Student: The target is an HhH-GPD domain-containing protein from the Nitrospinae/Tectomicrobia group. Its sequence, possibly just one domain, is: MRLLADDLRRRFGVPPRKPRAGILDALIQTLLSQSTTDHNRDLAFGALKRRFKGWDEVAAARPAALARVIRPAGLGNQKAGRISAFLRWLKGERGELSLEFLHAASDEEAVALLTRHKGVGVKTAYVTLMLASSRDLFPVDVHIHRIARRLGLIGPRVTPEQAHGALAPLVPPGRAHELHMNLLAFGRTVCTARSPKCGGCGLRRHCPFYKTLPSPKAG

The starting minibinder is: MEIDYDTAEAIIFAANKDYLKFSDKVYAEMDENGESEETAEEKLKDFNQFMNELQDYFSPYFDY

Predicted starting complex, target first:
């Protein structure tokens, strides 16, 4: 994993961290991003912020009214139901709509609290906490799962969920955000699902997948 | 059929654009007629289901 991280740093640099958002904002934004594009997520989150003064107004809104507002993200009824249920649970549990108390929790405690909720899996919890609390958590998406499998870092039967545990010990300490962001860029532009651009890949000499291709160049 | 990320993104973008155009009309009529969001969602039921299925099918192509 260190060779991978170093190669991707040379190719993509060290990605800048965005200003730290509140953890609840990051969770809701991450829920809106599920199964859609960055553009559509941003439209939905912007619409949400313009329509409602704060999370108390969102929690008080009927799920159908919320679904109307977040339509740009797609899956509006599903996402609205999950957001509404989470906010109402949080208000009942904590008396206020804030997740900032998670800054004092261990990684394990914070992940466990978030993943109890429908629609919040390990990936969503890891993304939320990585982006909003500066935790050294390494989320595994479809790009990272594909790349890790191709490079032989995980076995052929390791699921995306299982890959979080399997890859975590291999991530160089303090580099989870950098590696995650650079792997997304790498998966979108080089190690693509279809017709990967192995000729331009700096890791092809270490890649079992490349070695199985029908016509490997002198290697 | 396996497609690349750019193609998957273009398909979702195009489908979502058409969905928003259609749903904007439904909600505009609802507002004009004094109907509830629940009524508008019933009119959108089939399109919502189609978008759900389309986004689920393409979910492996997106980051989150």
């Amino acid at each position: 994993m260190r060779l991978l991280a170093d190669d991707l740093r040379r190719r993509f640099g060290v990605p800048p961290r965005k200003p730290r958002a509140g953890i609840l904002d990051a969770l809701i934004q991450t829920l809106l991003s599920q199964s859609t594009t960055d553009h559509n997520r941003d439209l939905a989150f912007g619409a949400l912020k313009r329509r409602f003064k704060g999370w108390d107004e969102v929690a008080a809104a009927r799920p159908a009214a919320l679904a109307r507002v977040i339509r740009p993200a797609g899956l509006g009824n599903q996402k609205a139901g999950r957001i509404s249920a989470f906010l109402r649970w949080l208000k009942g549990e904590r008396g206020e709509l804030s997740l900032e108390f998670l800054h004092a929790a261990s990684d394990e405690e914070a992940v466990a609290l978030l993943t109890r909720h429908k629609g919040v899996g390990v990936k969503t919890a890891y993304v939320t906490l990585m982006l909003a609390s500066s935790r050294d958590l390494f989320p595994v998406d479809v790009h990272i799962h594909r790349i890790a499998r191709r490079l032989g870092l995980i076995g052929p039967r390791v699921t995306p969920e299982q890959a979080h545990g399997a890859l975590a010990p291999l991530v160089p300490p303090g580099r989870a955000h950098e590696l995650h962001m650079n792997l997304l860029a790498f998966g979108r532009t080089v190690c693509t699902a279809r017709s990967p651009k192995c000729g331009g890949c700096g890791l092809r000499r270490h890649c079992p997948f490349y070695k199985t291709l029908p016509s490997p160049k002198a290697g | 059929m396996e497609i690349d990320y750019d193609t998957a993104e273009a398909i979702i973008f195009a489908a979502n654009k058409d969905y928003l155009k259609f749903s904007d009309k439904v909600y505009a009529e609802m507002d004009e007629n004094g109907e509830s969001e629940e009524t508008a969602e019933e009119k959108l039921k089939d399109f919502n289901q189609f978008m759900n299925e389309l986004q689920d099918y393409f979910s492996p192509y997106f980051d989150y």

Where is the site?

Tutor: It spans the target's S35–T37 loop, H39 and N40, a stretch from R68 to L75, and residues including K123 and R188. Every structure and binding effect here is a computational prediction, not a measurement.

Student: Does the binder mutation F13→N sacrifice binding strength?

Tutor: No, predicted strength improves greatly. F13, in the first helix, packs against target H39. Asparagine keeps that contact and hydrogen-bonds to target T37 and N40, so a small amide seems to suit this polar patch. This becomes the parent, the best design so far, on which the next round builds.

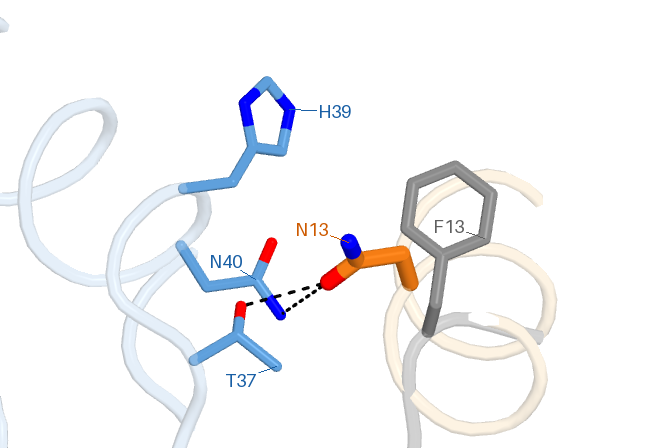
F13→N beside target T37, H39 and N40, with the old side chain gray, the new one orange and target residues blue. Throughout, dashed lines are the polar contacts of just the one model drawn; the description keeps to bonds found in a majority of the models.

Student: Does E2→K with N13→Q enhance binding?

Tutor: No, it reduces predicted binding, so the parent stays. K2 loses the loop's contact with target R194, and the longer Q13 only grazes target S35 and T36, giving up asparagine's hydrogen bonds. The binder also sits differently, making blame hard to assign.

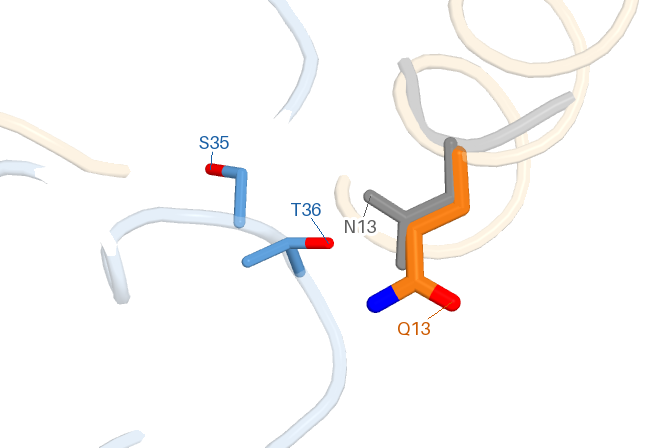
N13→Q near target S35 and T36, with the old binder overlaid on the new pose.

Student: Could you check whether E2→D, N16→G, Y27→M and Y64→M give the target a stronger partner?

Tutor: A weaker one, by prediction. The pose shifts, and the binder loses E2's contact with target R194, N16's hydrogen bonds to N40 and P72, Y27's packing on R71, and Y64's hold on V127 and H180. No single loss can be blamed.

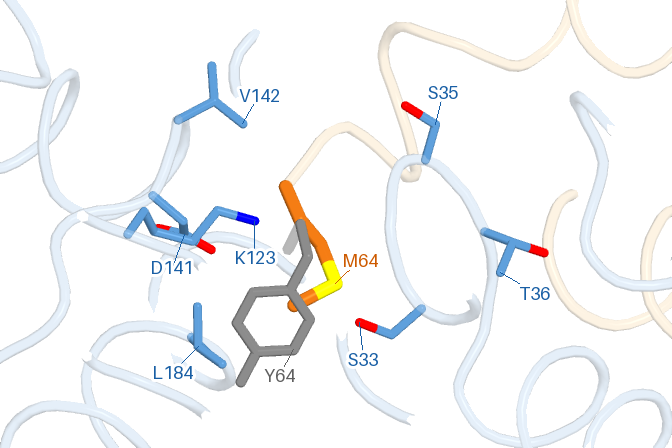
Y64→M amid target S33, S35, T36, K123, D141, V142 and L184.

Student: Is E9→K an upgrade or a downgrade?

Tutor: A predicted downgrade. Both side chains pack against target T37, though binder I12 loses its contact there. The contacts explain little; perhaps positive charge is unwelcome at this arginine-rich site.

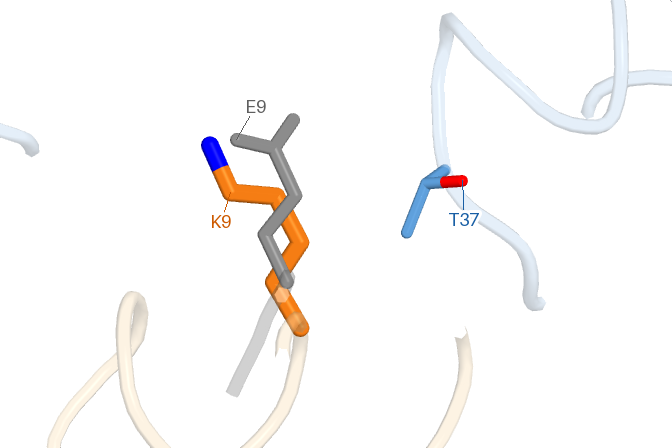
E9→K beside target T37.

Student: Do D31→N and D63→T sacrifice strength?

Tutor: Yes, predicted strength falls. Neutralizing these acids removes D31's salt bridge to target R68 and D63's to target R188. That seems to outweigh any relief from removing charge near the target's acidic D38 and D141.

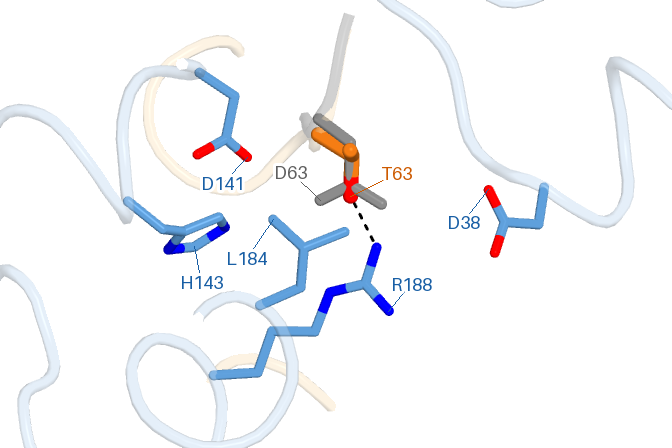
D63→T among target D38, D141, H143, L184 and R188.

Student: Do E9→Y, I12→V, S23→L and F62→L enhance binding?

Tutor: No, predicted binding drops sharply, and no reliable pose emerges. In the parent, E9, I12 and F62 all rest against target T37, while S23 hydrogen-bonds to target R71. Disturbing them together may be too much.

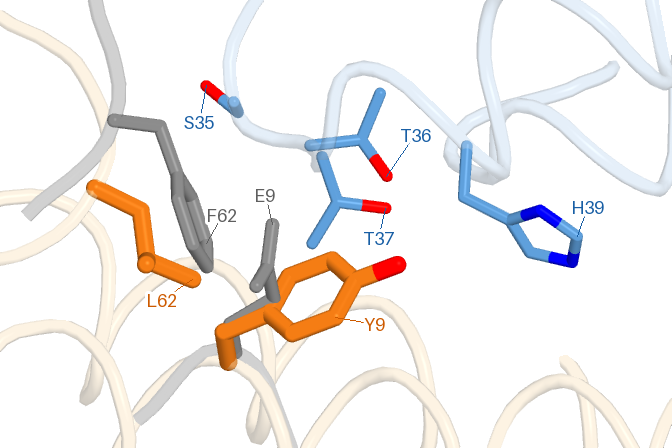
F62→L and E9→Y near target S35, T36, T37 and H39, with the variant overlaid on the parent's pose.

Student: Would L20→P, E41→S, F62→W and Y64→M make a stronger partner?

Tutor: No, a far weaker one is predicted, with its placement uncertain. Proline may disrupt the first helix where L20 meets target R71 and P72, and tryptophan may crowd the target's S35–T37 loop, but neither idea is tested alone.

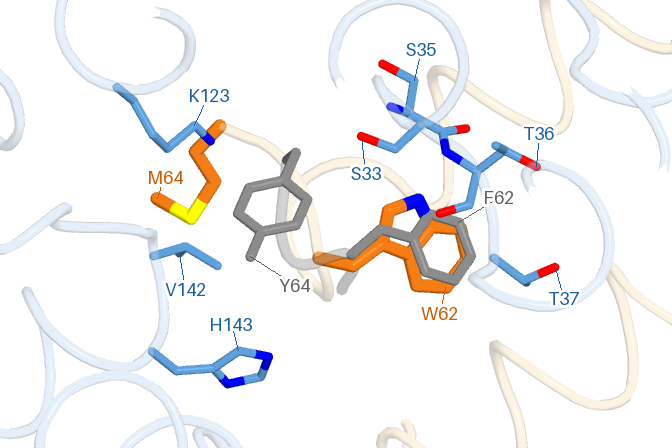
Y64→M and F62→W near target S33, S35–T37, K123, V142 and H143, with the variant overlaid on the parent's pose.

Student: Is E37→D an upgrade or a downgrade?

Tutor: Neither; the prediction is a sideways move, and the parent stays. The shorter acid in the second helix loses contact with target R62, A64 and A65, including the R62 salt bridge. Either these matter little, or new contacts with target H143 and L75 compensate.

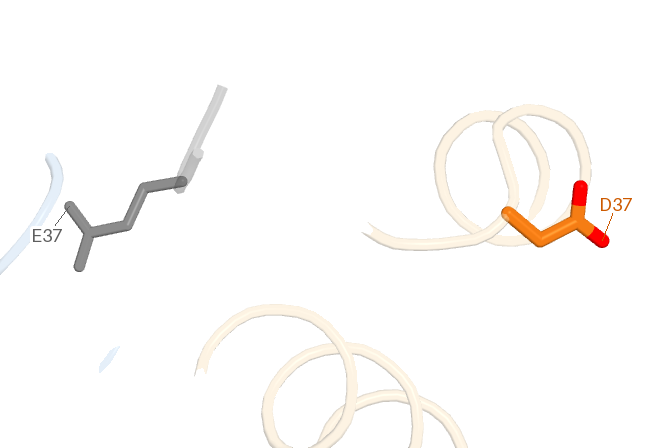
E37→D, with the old binder overlaid on the new pose and no target residue close enough to draw.

Student: Does Y27→D sacrifice strength?

Tutor: Yes, in the prediction. Tyrosine packs against target R68 and R71. Aspartate gains a salt bridge to R71, but binder S23, D24 and D31 lose their polar links to these arginines. A new charge pair can evidently cost more than it brings.

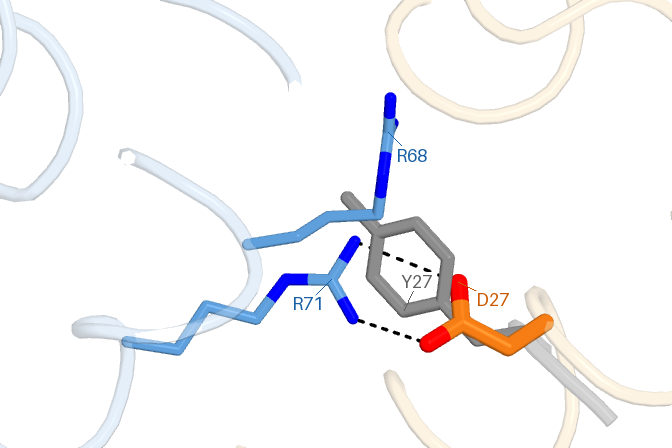
Y27→D beside target R68 and R71.

Student: Do Y27→L and D31→M enhance binding?

Tutor: No, they greatly reduce modelled binding. Leucine reaches target R68 but not R71, and methionine cannot replace D31's salt bridge to R68. Hydrophobic bulk seems a poor substitute for a ring and an acid.

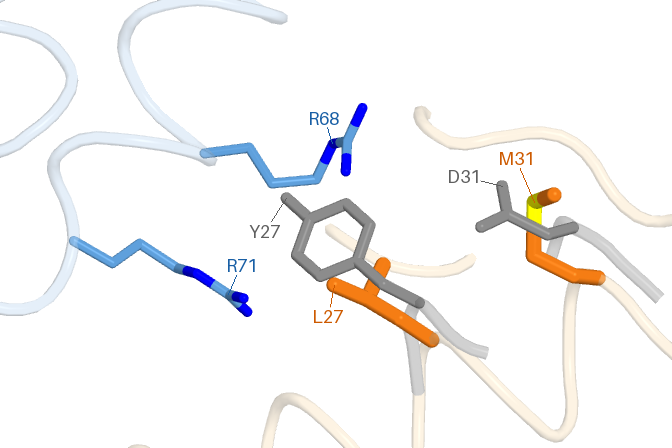
Y27→L and D31→M near target R68 and R71.

Student: Do I12→T, E37→A, E41→P and Y64→S give a stronger partner?

Tutor: No, a roughly equivalent one by prediction, so the parent stays. T12 still packs on target T37, and P41, like E41, only skims target N77. A37 gives up the salt bridge to target R62, and S64 the contacts with target V127 and H180. Binder D63 switches from target R188 to K123, perhaps compensating.

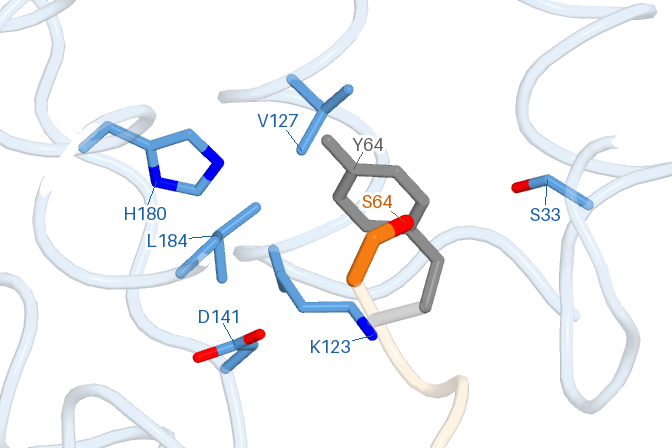
Y64→S amid target S33, K123, V127, D141, H180 and L184.

Student: Are I12→M, A40→V, Q55→A and D56→R an upgrade or a downgrade?

Tutor: A predicted upgrade, and all four carry forward into the new parent. M12 packs on target T37 as isoleucine does, A55 gives up hydrogen bonds to the backbone of target S35 and A73, and positions 40 and 56 make no lasting target contact before or after. The contacts don't explain this gain.

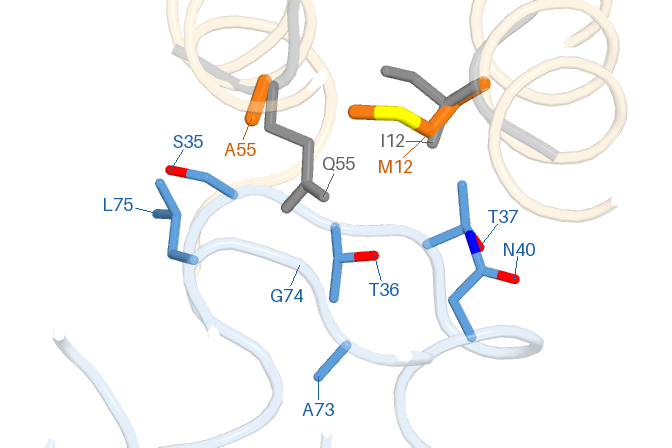
Q55→A and I12→M near target S35–T37, N40 and A73–L75.

Student: Do E2→D, D31→E, E37→L and F62→Q sacrifice strength?

Tutor: Yes, much predicted strength is lost, and the binder docks differently. D2 and E31 keep their charge yet lose target R194 and R68, respectively, so length may matter. L37 trades the salt bridge to target R62 for packing on R68, and Q62 replaces the ring's packing across target S35–T37 with a hydrogen bond to S35.

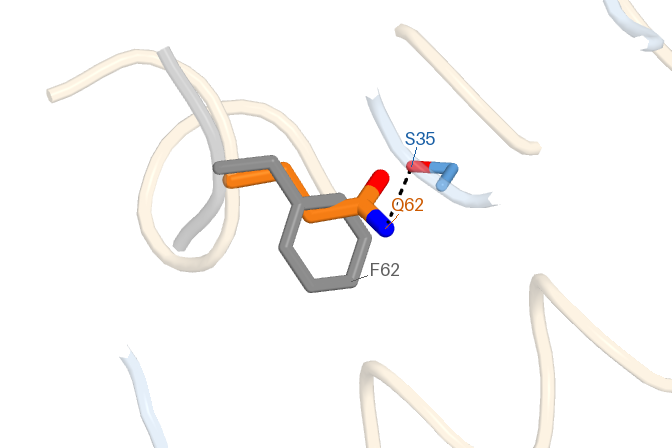
F62→Q beside target S35, with the old binder overlaid on the new pose.

Student: Do N13→S and Y64→M enhance binding?

Tutor: No, computed binding falls steeply. Serine loses asparagine's contacts with target T37, H39 and N40. M64 retains the backbone hydrogen bond to target K123 and packing on V127, so position 13 is the likelier cause, though it isn't isolated.

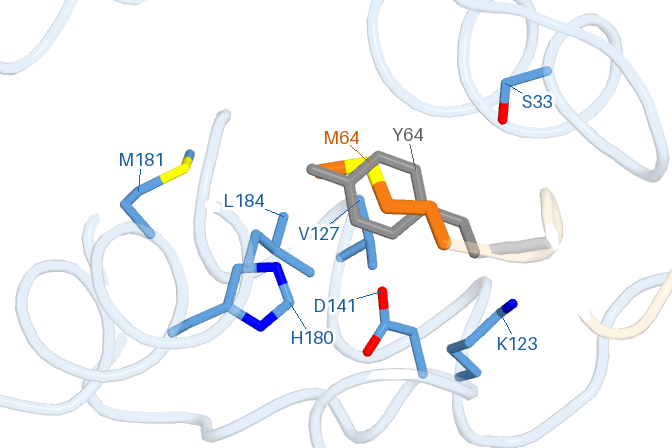
Y64→M amid target S33, K123, V127, D141, H180, M181 and L184.

Student: Could you check whether I3→L and F62→R make a stronger partner?

Tutor: A weaker one is predicted. Position 3 has little target contact either way. F62 lies against target S35–T37, whereas arginine only brushes that loop and target K123, V142 and H143. Losing the ring's packing probably matters more.

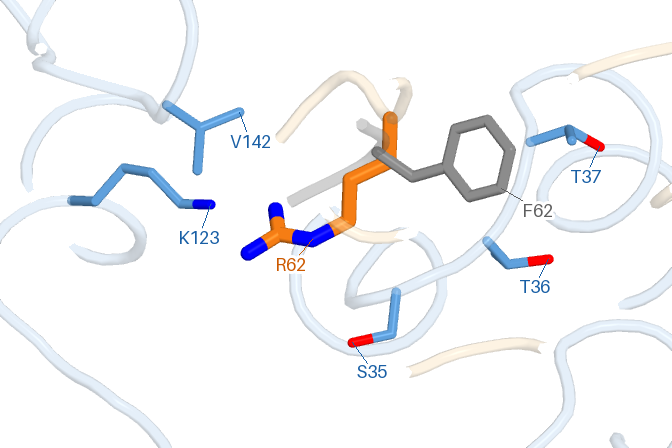
F62→R near target S35–T37, K123 and V142.

Student: Is Y27→M an upgrade or a downgrade?

Tutor: A large predicted downgrade. Methionine still packs on target R68 and R71, although R68's salt bridge moves from binder D31 to E37. Together with the aspartate result, this suggests that the aromatic ring itself matters, perhaps through cation–π attraction.

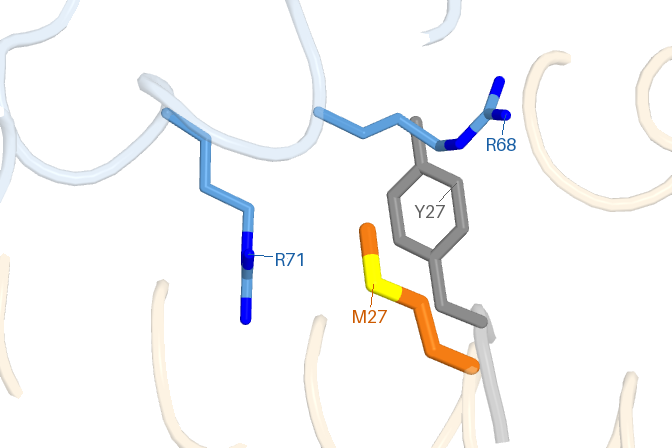
Y27→M beside target R68 and R71.

Student: Do N16→G and N52→D sacrifice strength?

Tutor: No, predicted strength improves, and both carry forward. D52 keeps packing on target L75 and adds a hydrogen bond to its backbone. G16 gives up hydrogen bonds to target N40 and P72, and binder N13 loses its own to N40, but M12's backbone now bonds there and Y19 reaches P72. Glycine may allow a closer fit, though it also appears in an earlier, unsuccessful combination, so neither mutation earns sole credit.

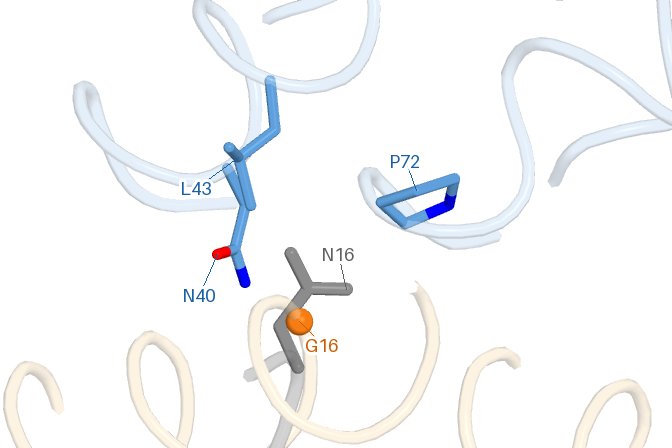
N16→G near target N40, L43 and P72, with the old binder overlaid on the new pose.

Student: Which design is best overall?

Tutor: That one, predicted to bind far better than the start, with a confidently modelled interface. It carries I12→M, F13→N, N16→G, A40→V, N52→D, Q55→A and D56→R.

Its sequence is: MEIDYDTAEAIMNAAGKDYLKFSDKVYAEMDENGESEETVEEKLKDFNQFMDELARYFSPYFDY

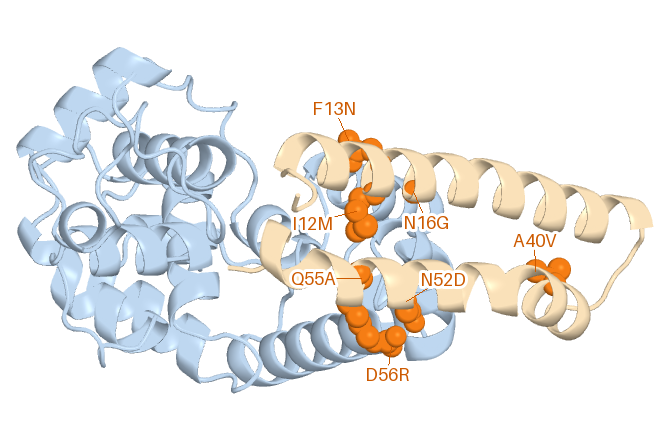
The final complex, with the target pale blue, the binder pale orange and side chains that differ from the start as orange spheres.

Student: What does this target want from a binder?

Tutor: Most clearly, the predictions favor asparagine at binder position 13, against target T37 and H39; variants with phenylalanine, glutamine or serine fare worse. Along the target's S35–T37 loop they favor E9, M12 and the ring of F62, although position 62 is never changed alone.

The best design also packs Y19 and L20 on target P72, pairs D52 with the backbone of target L75, sets acids against target R68 and places Y64 by target K123. The predictions favor keeping Y27 and, less certainly, D31, with the caveat that neither is among the final pose's main contacts. Positions 37 and 64 appear more tolerant.

The predictions argue against lysine at 9, nonaromatic replacements at 27 and neutralizing D31 and D63 together, and against assuming that an extra salt bridge improves predicted binding.